Scientist: The target is the bacterial UPF0102 protein JGI1_02250: MKKDKGKIGEDIAVKFLSRKGYKILKRNYRYGHGEIDIIAMDKDVLIFVEVRMKLSDKFGSPEDSITIKKREQLKKIANAFIQMNDVNFSECRFDVIGITFKDGKFTINHIENAFQ

The starting design is a 66-residue minibinder: QKEKPGKKPEVEATEDKNGNLTAEFKNLTKEQKEEVMERFLKKLARDIDFEEFKEAAEKALRELLQ

This is the structural model for those sequences.
């Protein structure tokens, strides 16, 4: 995916989450060699969001492509955010927002608790 | 113009109970699908609710067809 389309996907995801009532805390939070696309809050729940955008019929679902190694990387970055920022929350979770255009069908799909 | 869809282009927009949004563009060529997608993405830069999502999809198709 080209970087310009990646930013478009993140912009869409931010608006989608904001419309659902989430407060956007941070975008593109980097720690070490990785990043978390969106960090948001829904009431007292801290939410780390991965945005996946697939605009081709050749690839599977964005939700299907998060490897075990990627999950561990995201957990490490999330822990760094929590340790380095003064944020109050009762629980946290990892979500995926999948944005696809496949065979003429455009979807925005929000998967809560996409991985543990 | 060969291999054009035999039916009128249209778009159907749906929202599920979780707020997930779908727009399905029907009866378009591959090139038209690529162009309408670009127009649609450009319109989605604003607030998204189902009515705005549906309107953006319909406008993108209308602009493609004029």
């Amino acid at each position: 995916m080209k970087k310009d389309k990646g930013k478009i996907g993140e912009d869409i995801a931010v608006k989608f989450l904001s419309r659902k009532g989430y407060k956007i805390l941070k975008r593109n939070y980097r720690y070490g060699h990785g990043e978390i696309d969106i960090i948001a809050m829904d009431k007292d729940v801290l939410i780390f969001v991965e945005v996946r955008m697939k605009l081709s019929d050749k690839f599977g679902s964005p939700e299907d492509s998060i490897t075990i190694k990627k999950r561990e990387q995201l957990k490490k970055i999330a822990n760094a955010f929590i340790q380095m920022n003064d944020v109050n929350f009762s629980e946290c979770r990892f979500d995926v927002i999948g944005i696809t255009f496949k065979d003429g069908k455009f979807t925005i799909n929000h998967i809560e608790n996409a991985f543990q | 113009q060969k291999e054009k869809p035999g039916k009128k282009p249209e778009v159907e927009a749906t929202e599920d109970k979780n707020g997930n949004l779908t727009a399905e563009f029907k009866n378009l060529t591959k090139e038209q699908k690529e162009e309408v997608m670009e127009r649609f993405l450009k319109k989605l830069a604003r607030d998204i609710d189902f009515e705005e999502f549906k309107e953006a999809a319909e406008k993108a198709l209308r602009e493609l067809l004029q």

How does it sit?

Colleague: Its second strand pairs with the target, the backbones of binder Leu21, Ala23 and Phe25 hydrogen-bonding to target Ile108, Phe106 and Gly104. Its helices cover a hydrophobic patch around target Phe106, and the loop between them meets a target helix bearing Ile12, Lys15 and Arg19. These structures and all the binding effects, however believable, are computed rather than measured.

Scientist: What happens with leucine 41 to isoleucine in the binder's first helix?

Colleague: Leu41 rests against target Ile8, Met53 and Phe106. The swap is predicted to be neutral. Isoleucine loses Met53, and binder Thr22 leaves target Thr107, so those contacts seem dispensable. Only improvements enter the parent sequence, the best design so far, on which each step builds.

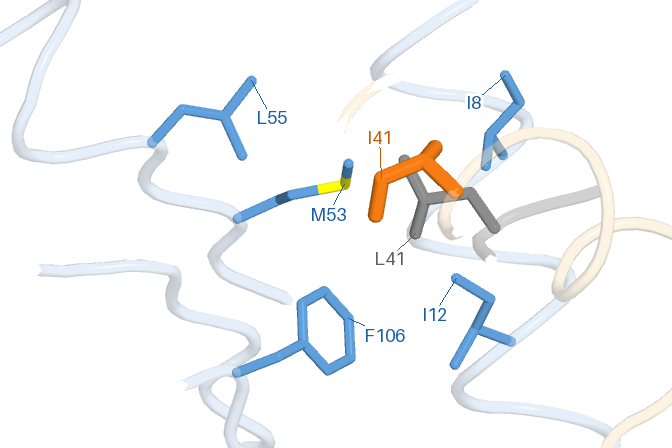
Leucine 41 to isoleucine, with the old side chain gray, the new one orange, and target Ile8, Ile12, Met53, Leu55 and Phe106 blue. The close-ups each come from a single predicted structure, whose polar contacts are dashed; the text goes by what most predictions agree on, which may be fewer bonds.

Scientist: And glutamate 52 to isoleucine?

Colleague: Glu52, in the second helix, has no lasting contact with the target. Binding is about as likely as before, by the model. Isoleucine makes no steady contact either, which probably explains it.

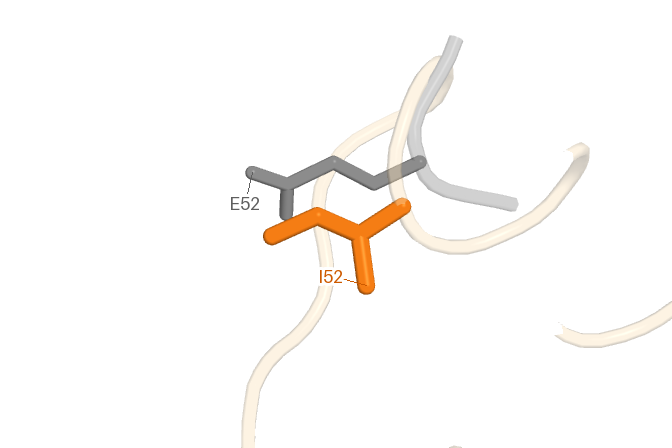
Glutamate 52 to isoleucine, with no target residue near enough to draw.

Scientist: What about phenylalanine 40 to tryptophan?

Colleague: Phe40 reaches from the first helix to target Phe106. This variant is less likely to bind, by the model, and has no reliable bound arrangement. The larger ring may not fit there.

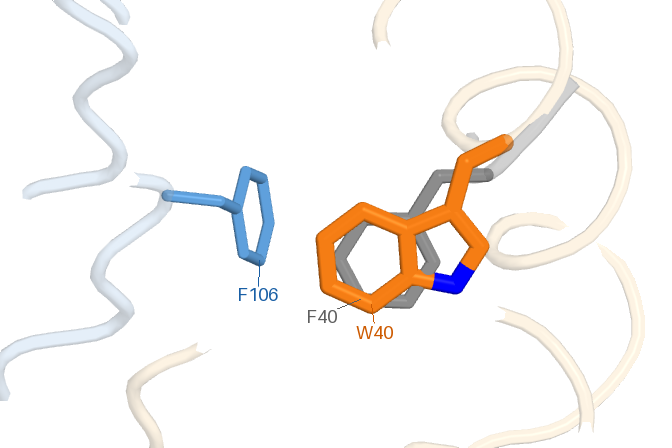
Phenylalanine 40 to tryptophan, beside target Phe106.

Scientist: How does phenylalanine 25 to leucine fare?

Colleague: Phe25 makes the strand's backbone bond to target Gly104. The change is predicted to be deleterious, leaving the binder's placement uncertain. Leucine could make the same bond, so perhaps the ring helps hold the strand in position.

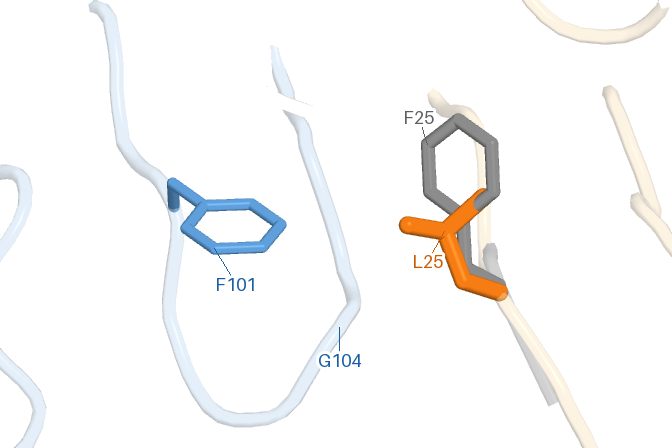
Phenylalanine 25 to leucine, near target Phe101 and Gly104.

Scientist: Binder Asp49, in the loop, forms a salt bridge with target Arg19. What of aspartate 49 to serine?

Colleague: The prediction is neutral. Serine only grazes Arg19, suggesting that the bridge adds little, as is common when water competes for the charges.

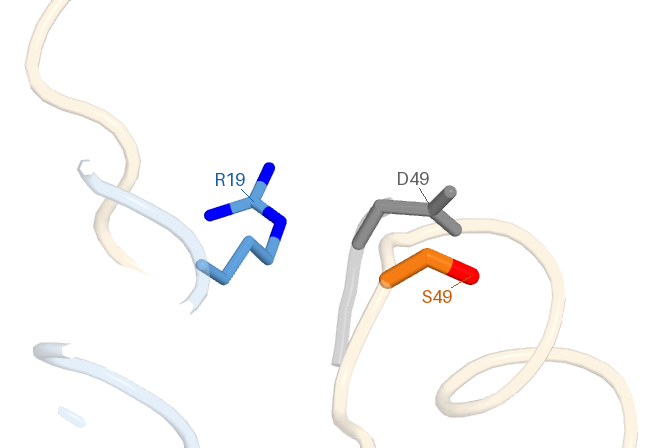
Aspartate 49 to serine, beside target Arg19.

Scientist: And lysine 33 to alanine?

Colleague: Lys33, in the first helix, lies against target Asp103 and Gly104 and pairs its charge with Asp103. By the model, binding is no more or less likely. Alanine just brushes target Phe101, and binder Thr22 loses target Thr107. This salt bridge also looks optional.

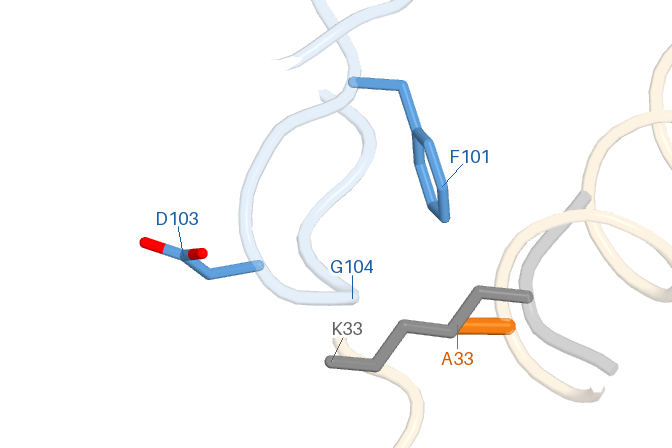
Lysine 33 to alanine, with target Phe101, Asp103 and Gly104.

Scientist: The next step combines phenylalanine 25 to histidine with methionine 37 to valine. What follows?

Colleague: Phe25 bonds to target Gly104, while Met37 in the first helix touches target Leu55 and Phe101. Together the swaps are predicted to be deleterious, and no trustworthy complex emerges. Both reduce hydrophobic bulk, which may matter, but neither can be blamed alone.

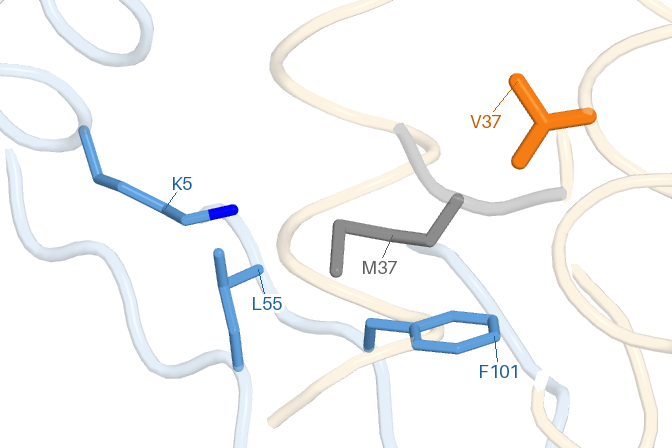
Methionine 37 to valine, overlaid on the parent pose, with target Lys5, Leu55 and Phe101.

Scientist: What does glutamate 24 to aspartate do?

Colleague: Glu24 lies on the pairing strand against target Lys105. The swap makes binding less likely, by the model, with no dependable pose. The charge is unchanged, so aspartate's shorter reach or poorer fit to strands may be responsible.

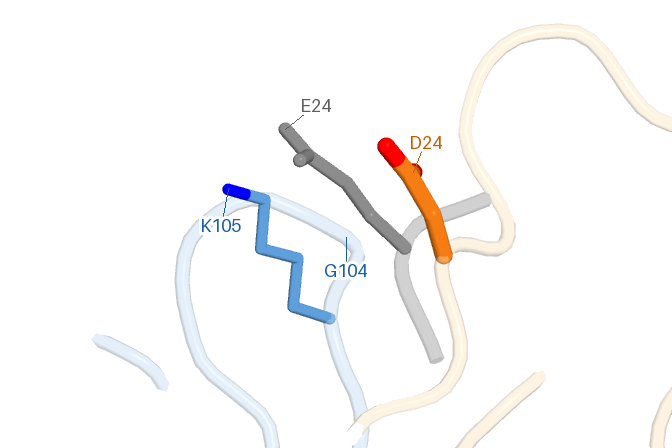
Glutamate 24 to aspartate, near target Gly104 and Lys105.

Scientist: Back at the binder ring touching target Phe106, what about phenylalanine 40 to valine?

Colleague: That is predicted to be neutral. Valine still meets Phe106, though binder Thr22, Glu24 and Leu41 lose target Thr107, Lys105 and Met53, respectively. Given the tryptophan result, this site seems to tolerate shrinking better than growing.

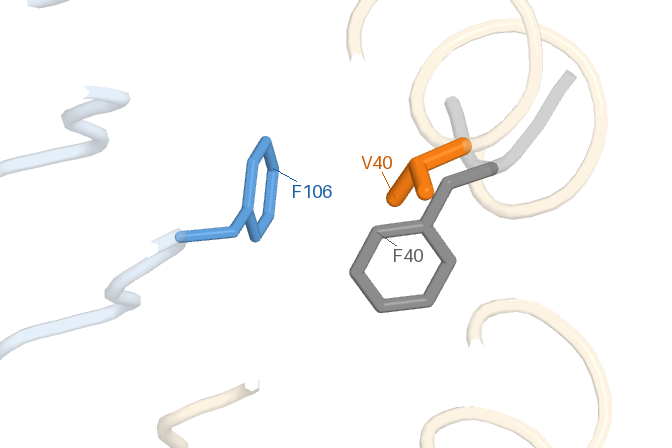
Phenylalanine 40 to valine, beside target Phe106.

Scientist: And alanine 23 to glutamate?

Colleague: Ala23 sits mid-strand, bonded to the backbone of target Phe106. The variant is far less likely to bind, by the model, and cannot be placed with confidence. A charge beside that hydrophobic patch is probably costly to bury.

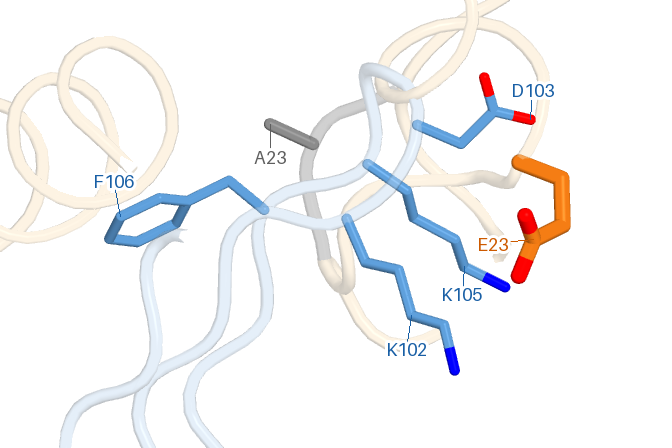
Alanine 23 to glutamate, overlaid on the parent pose, with target Lys102, Asp103, Lys105 and Phe106.

Scientist: How about alanine 23 to aspartate with aspartate 49 to lysine?

Colleague: The old residues meet target Phe106 and Arg19, respectively. The pair is predicted to be strongly deleterious, with no settled binding mode. Another acid at binder position 23 could suffice, though lysine might also repel Arg19, and this step cannot separate them.

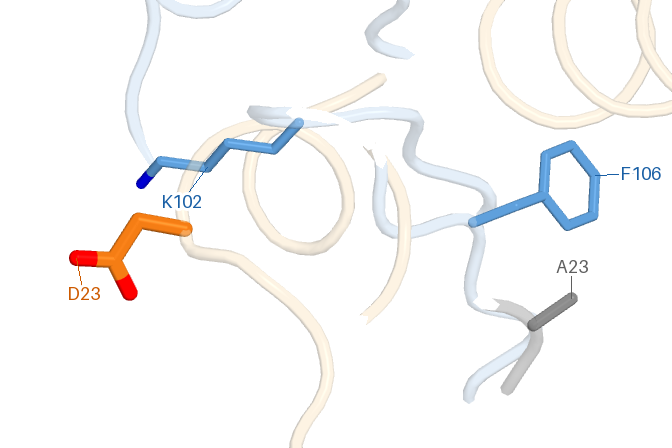
Alanine 23 to aspartate, overlaid on the parent pose, with target Lys102 and Phe106.

Scientist: What comes of isoleucine 48 to valine?

Colleague: Ile48, in the loop between the helices, leans on target Ile12 and Lys15. This design is far more likely to bind, by the model, and becomes the parent sequence. Valine keeps Lys15 and gives up Ile12. A smaller side chain may let the loop settle better, but the contacts alone don't explain so large a gain.

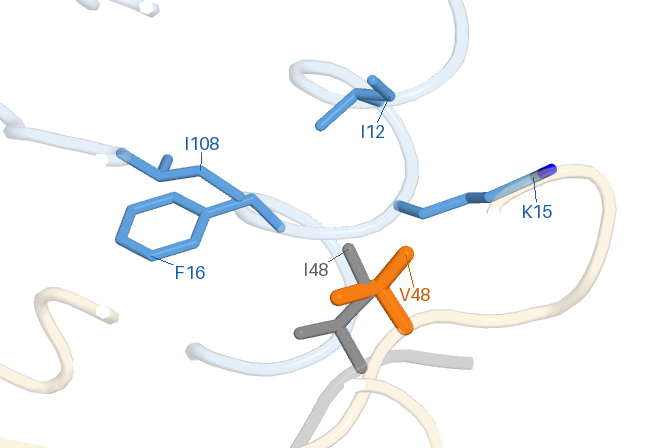
Isoleucine 48 to valine, with target Ile12, Lys15, Phe16 and Ile108.

Scientist: And aspartate 49 to tyrosine?

Colleague: In this parent sequence, Asp49 rests against target Arg19. A strongly deleterious effect is predicted. Tyrosine still touches Arg19, so the cause is unclear. Since serine was tolerated earlier, the loop may dislike bulk.

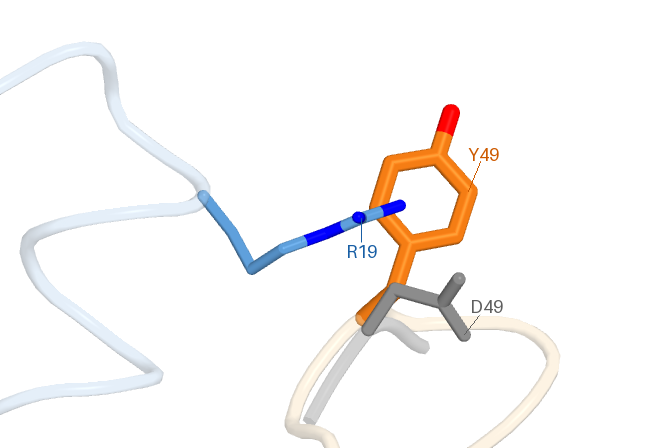
Aspartate 49 to tyrosine, beside target Arg19.

Scientist: What about asparagine 18 to tryptophan with glycine 19 to glutamate?

Colleague: Asn18, just before the pairing strand, has a backbone hydrogen bond to target Lys20, and Gly19 skims target Phe16. Binding becomes much less likely, by the model, and no reliable pose remains. The turn may need glycine's flexibility or lack room for larger residues, but either swap could be responsible.

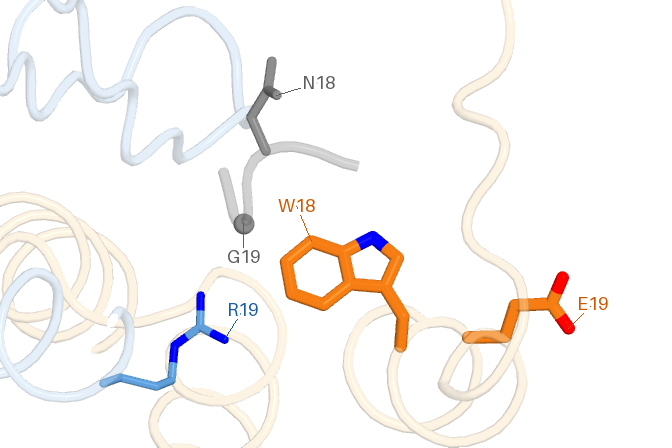
Asparagine 18 to tryptophan and glycine 19 to glutamate, overlaid on the parent pose, near target Arg19.

Scientist: How does alanine 45 to glutamate fare?

Colleague: Ala45, in the first helix, hydrogen-bonds through its backbone to target Lys15. The swap is predicted to be beneficial and joins Val48 in the parent sequence. That bond persists, while binder Leu44 loses target Ile12. The acid may complement the positive Lys15, although no salt bridge appears.

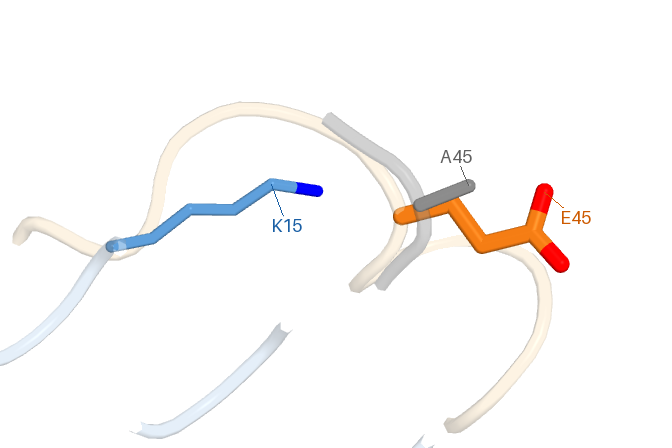
Alanine 45 to glutamate, beside target Lys15.

Scientist: And lysine 33 to phenylalanine?

Colleague: Lys33 now touches target Phe101, Asp103 and Gly104. By the model, the variant is less likely to bind. The ring keeps Phe101 and Gly104 but loses Asp103. Alanine lost that contact harmlessly, so a bulky nonpolar group by this target loop is the likelier problem.

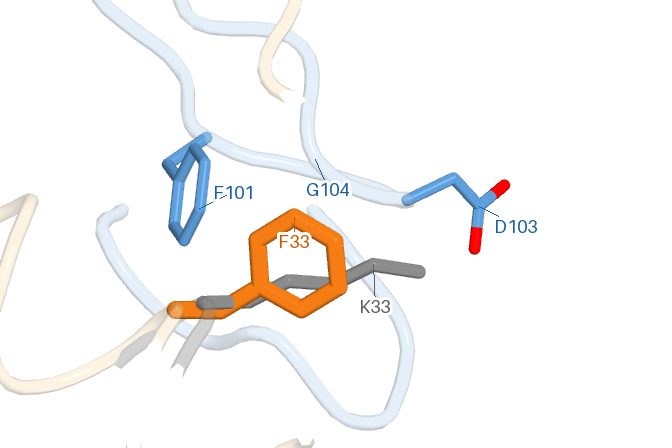
Lysine 33 to phenylalanine, with target Phe101, Asp103 and Gly104.

Scientist: What of glutamate 15 to glutamine with arginine 46 to lysine?

Colleague: Binder Glu15, on the first strand, has no steady target contact, and Arg46, in the first helix, only grazes target Lys15. The pair is predicted to be beneficial, and both enter the parent sequence. The new residues engage the target no more than the old, though binder Thr22 gains target Thr107. The effect may be indirect, and neither swap can take sole credit.

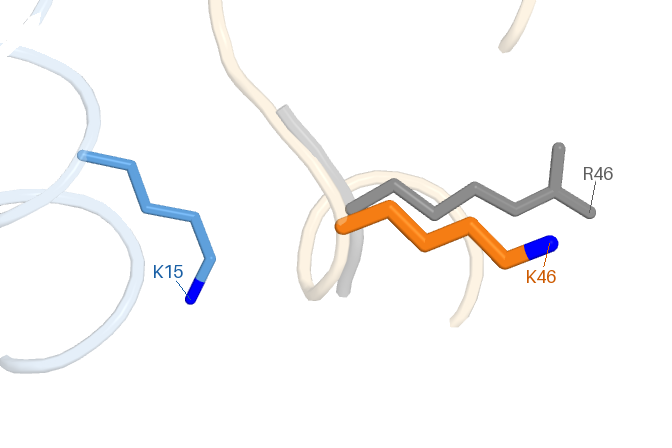
Arginine 46 to lysine, near target Lys15.

Scientist: And alanine 23 to leucine, where the binder's backbone bonds to target Phe106?

Colleague: The predicted effect is neutral, so the parent sequence stays. Leucine keeps the bond and adds side-chain contact with Phe106, but the binder shifts. Its Met37 gains target Gly104 and Phe106, and its Phe40 gains target Phe101. Meanwhile its Leu21, Lys33 and Met37 lose target Phe16, Asp103 and Leu55, respectively. The gains and losses may cancel, and the earlier trouble here looks more like charge than size.

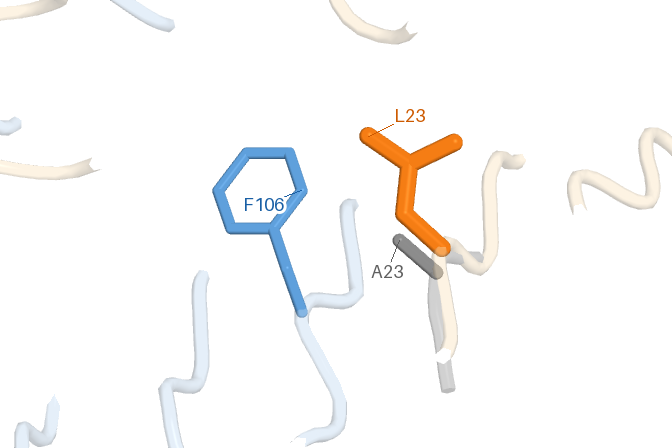
Alanine 23 to leucine, beside target Phe106.

Scientist: Which design is best overall?

Colleague: The one carrying Gln15, Glu45, Lys46 and Val48: QKEKPGKKPEVEATQDKNGNLTAEFKNLTKEQKEEVMERFLKKLEKDVDFEEFKEAAEKALRELLQ

Its interface is confidently predicted, and it is far more likely to bind than the start, by the model.

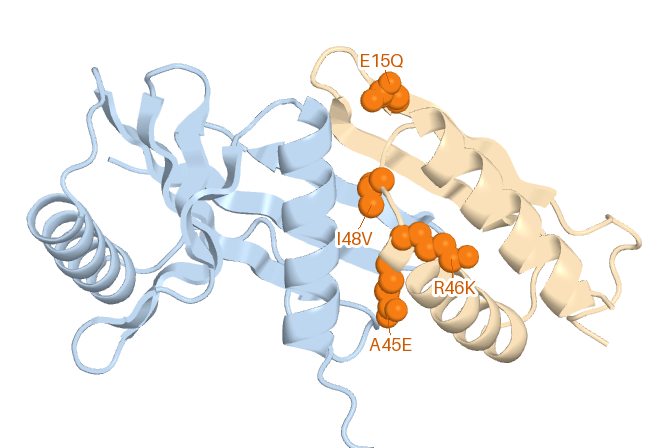
The final complex, with the target pale blue, the binder pale orange and the side chains that differ from the start as orange spheres.

Scientist: So what does this target want from a binder?

Colleague: The predictions favor a strand paired with target Gly104, Phe106 and Ile108, carrying alanine or leucine at binder position 23, glutamate at 24 and phenylalanine at 25. Hydrophobic side chains at binder positions 40, 41, 44 and 53 cover target Phe106. Near target Lys15, the predictions prefer a compact valine at binder position 48 and glutamate at 45, with a further gain from binder Gln15 and Lys46 together. The salt bridges from binder positions 33 and 49 appear optional. The predictions argue against an acid at binder position 23, aspartate at 24, tryptophan at 40, aromatic rings at 33 or 49, and replacing Asn18 and Gly19 together with larger residues.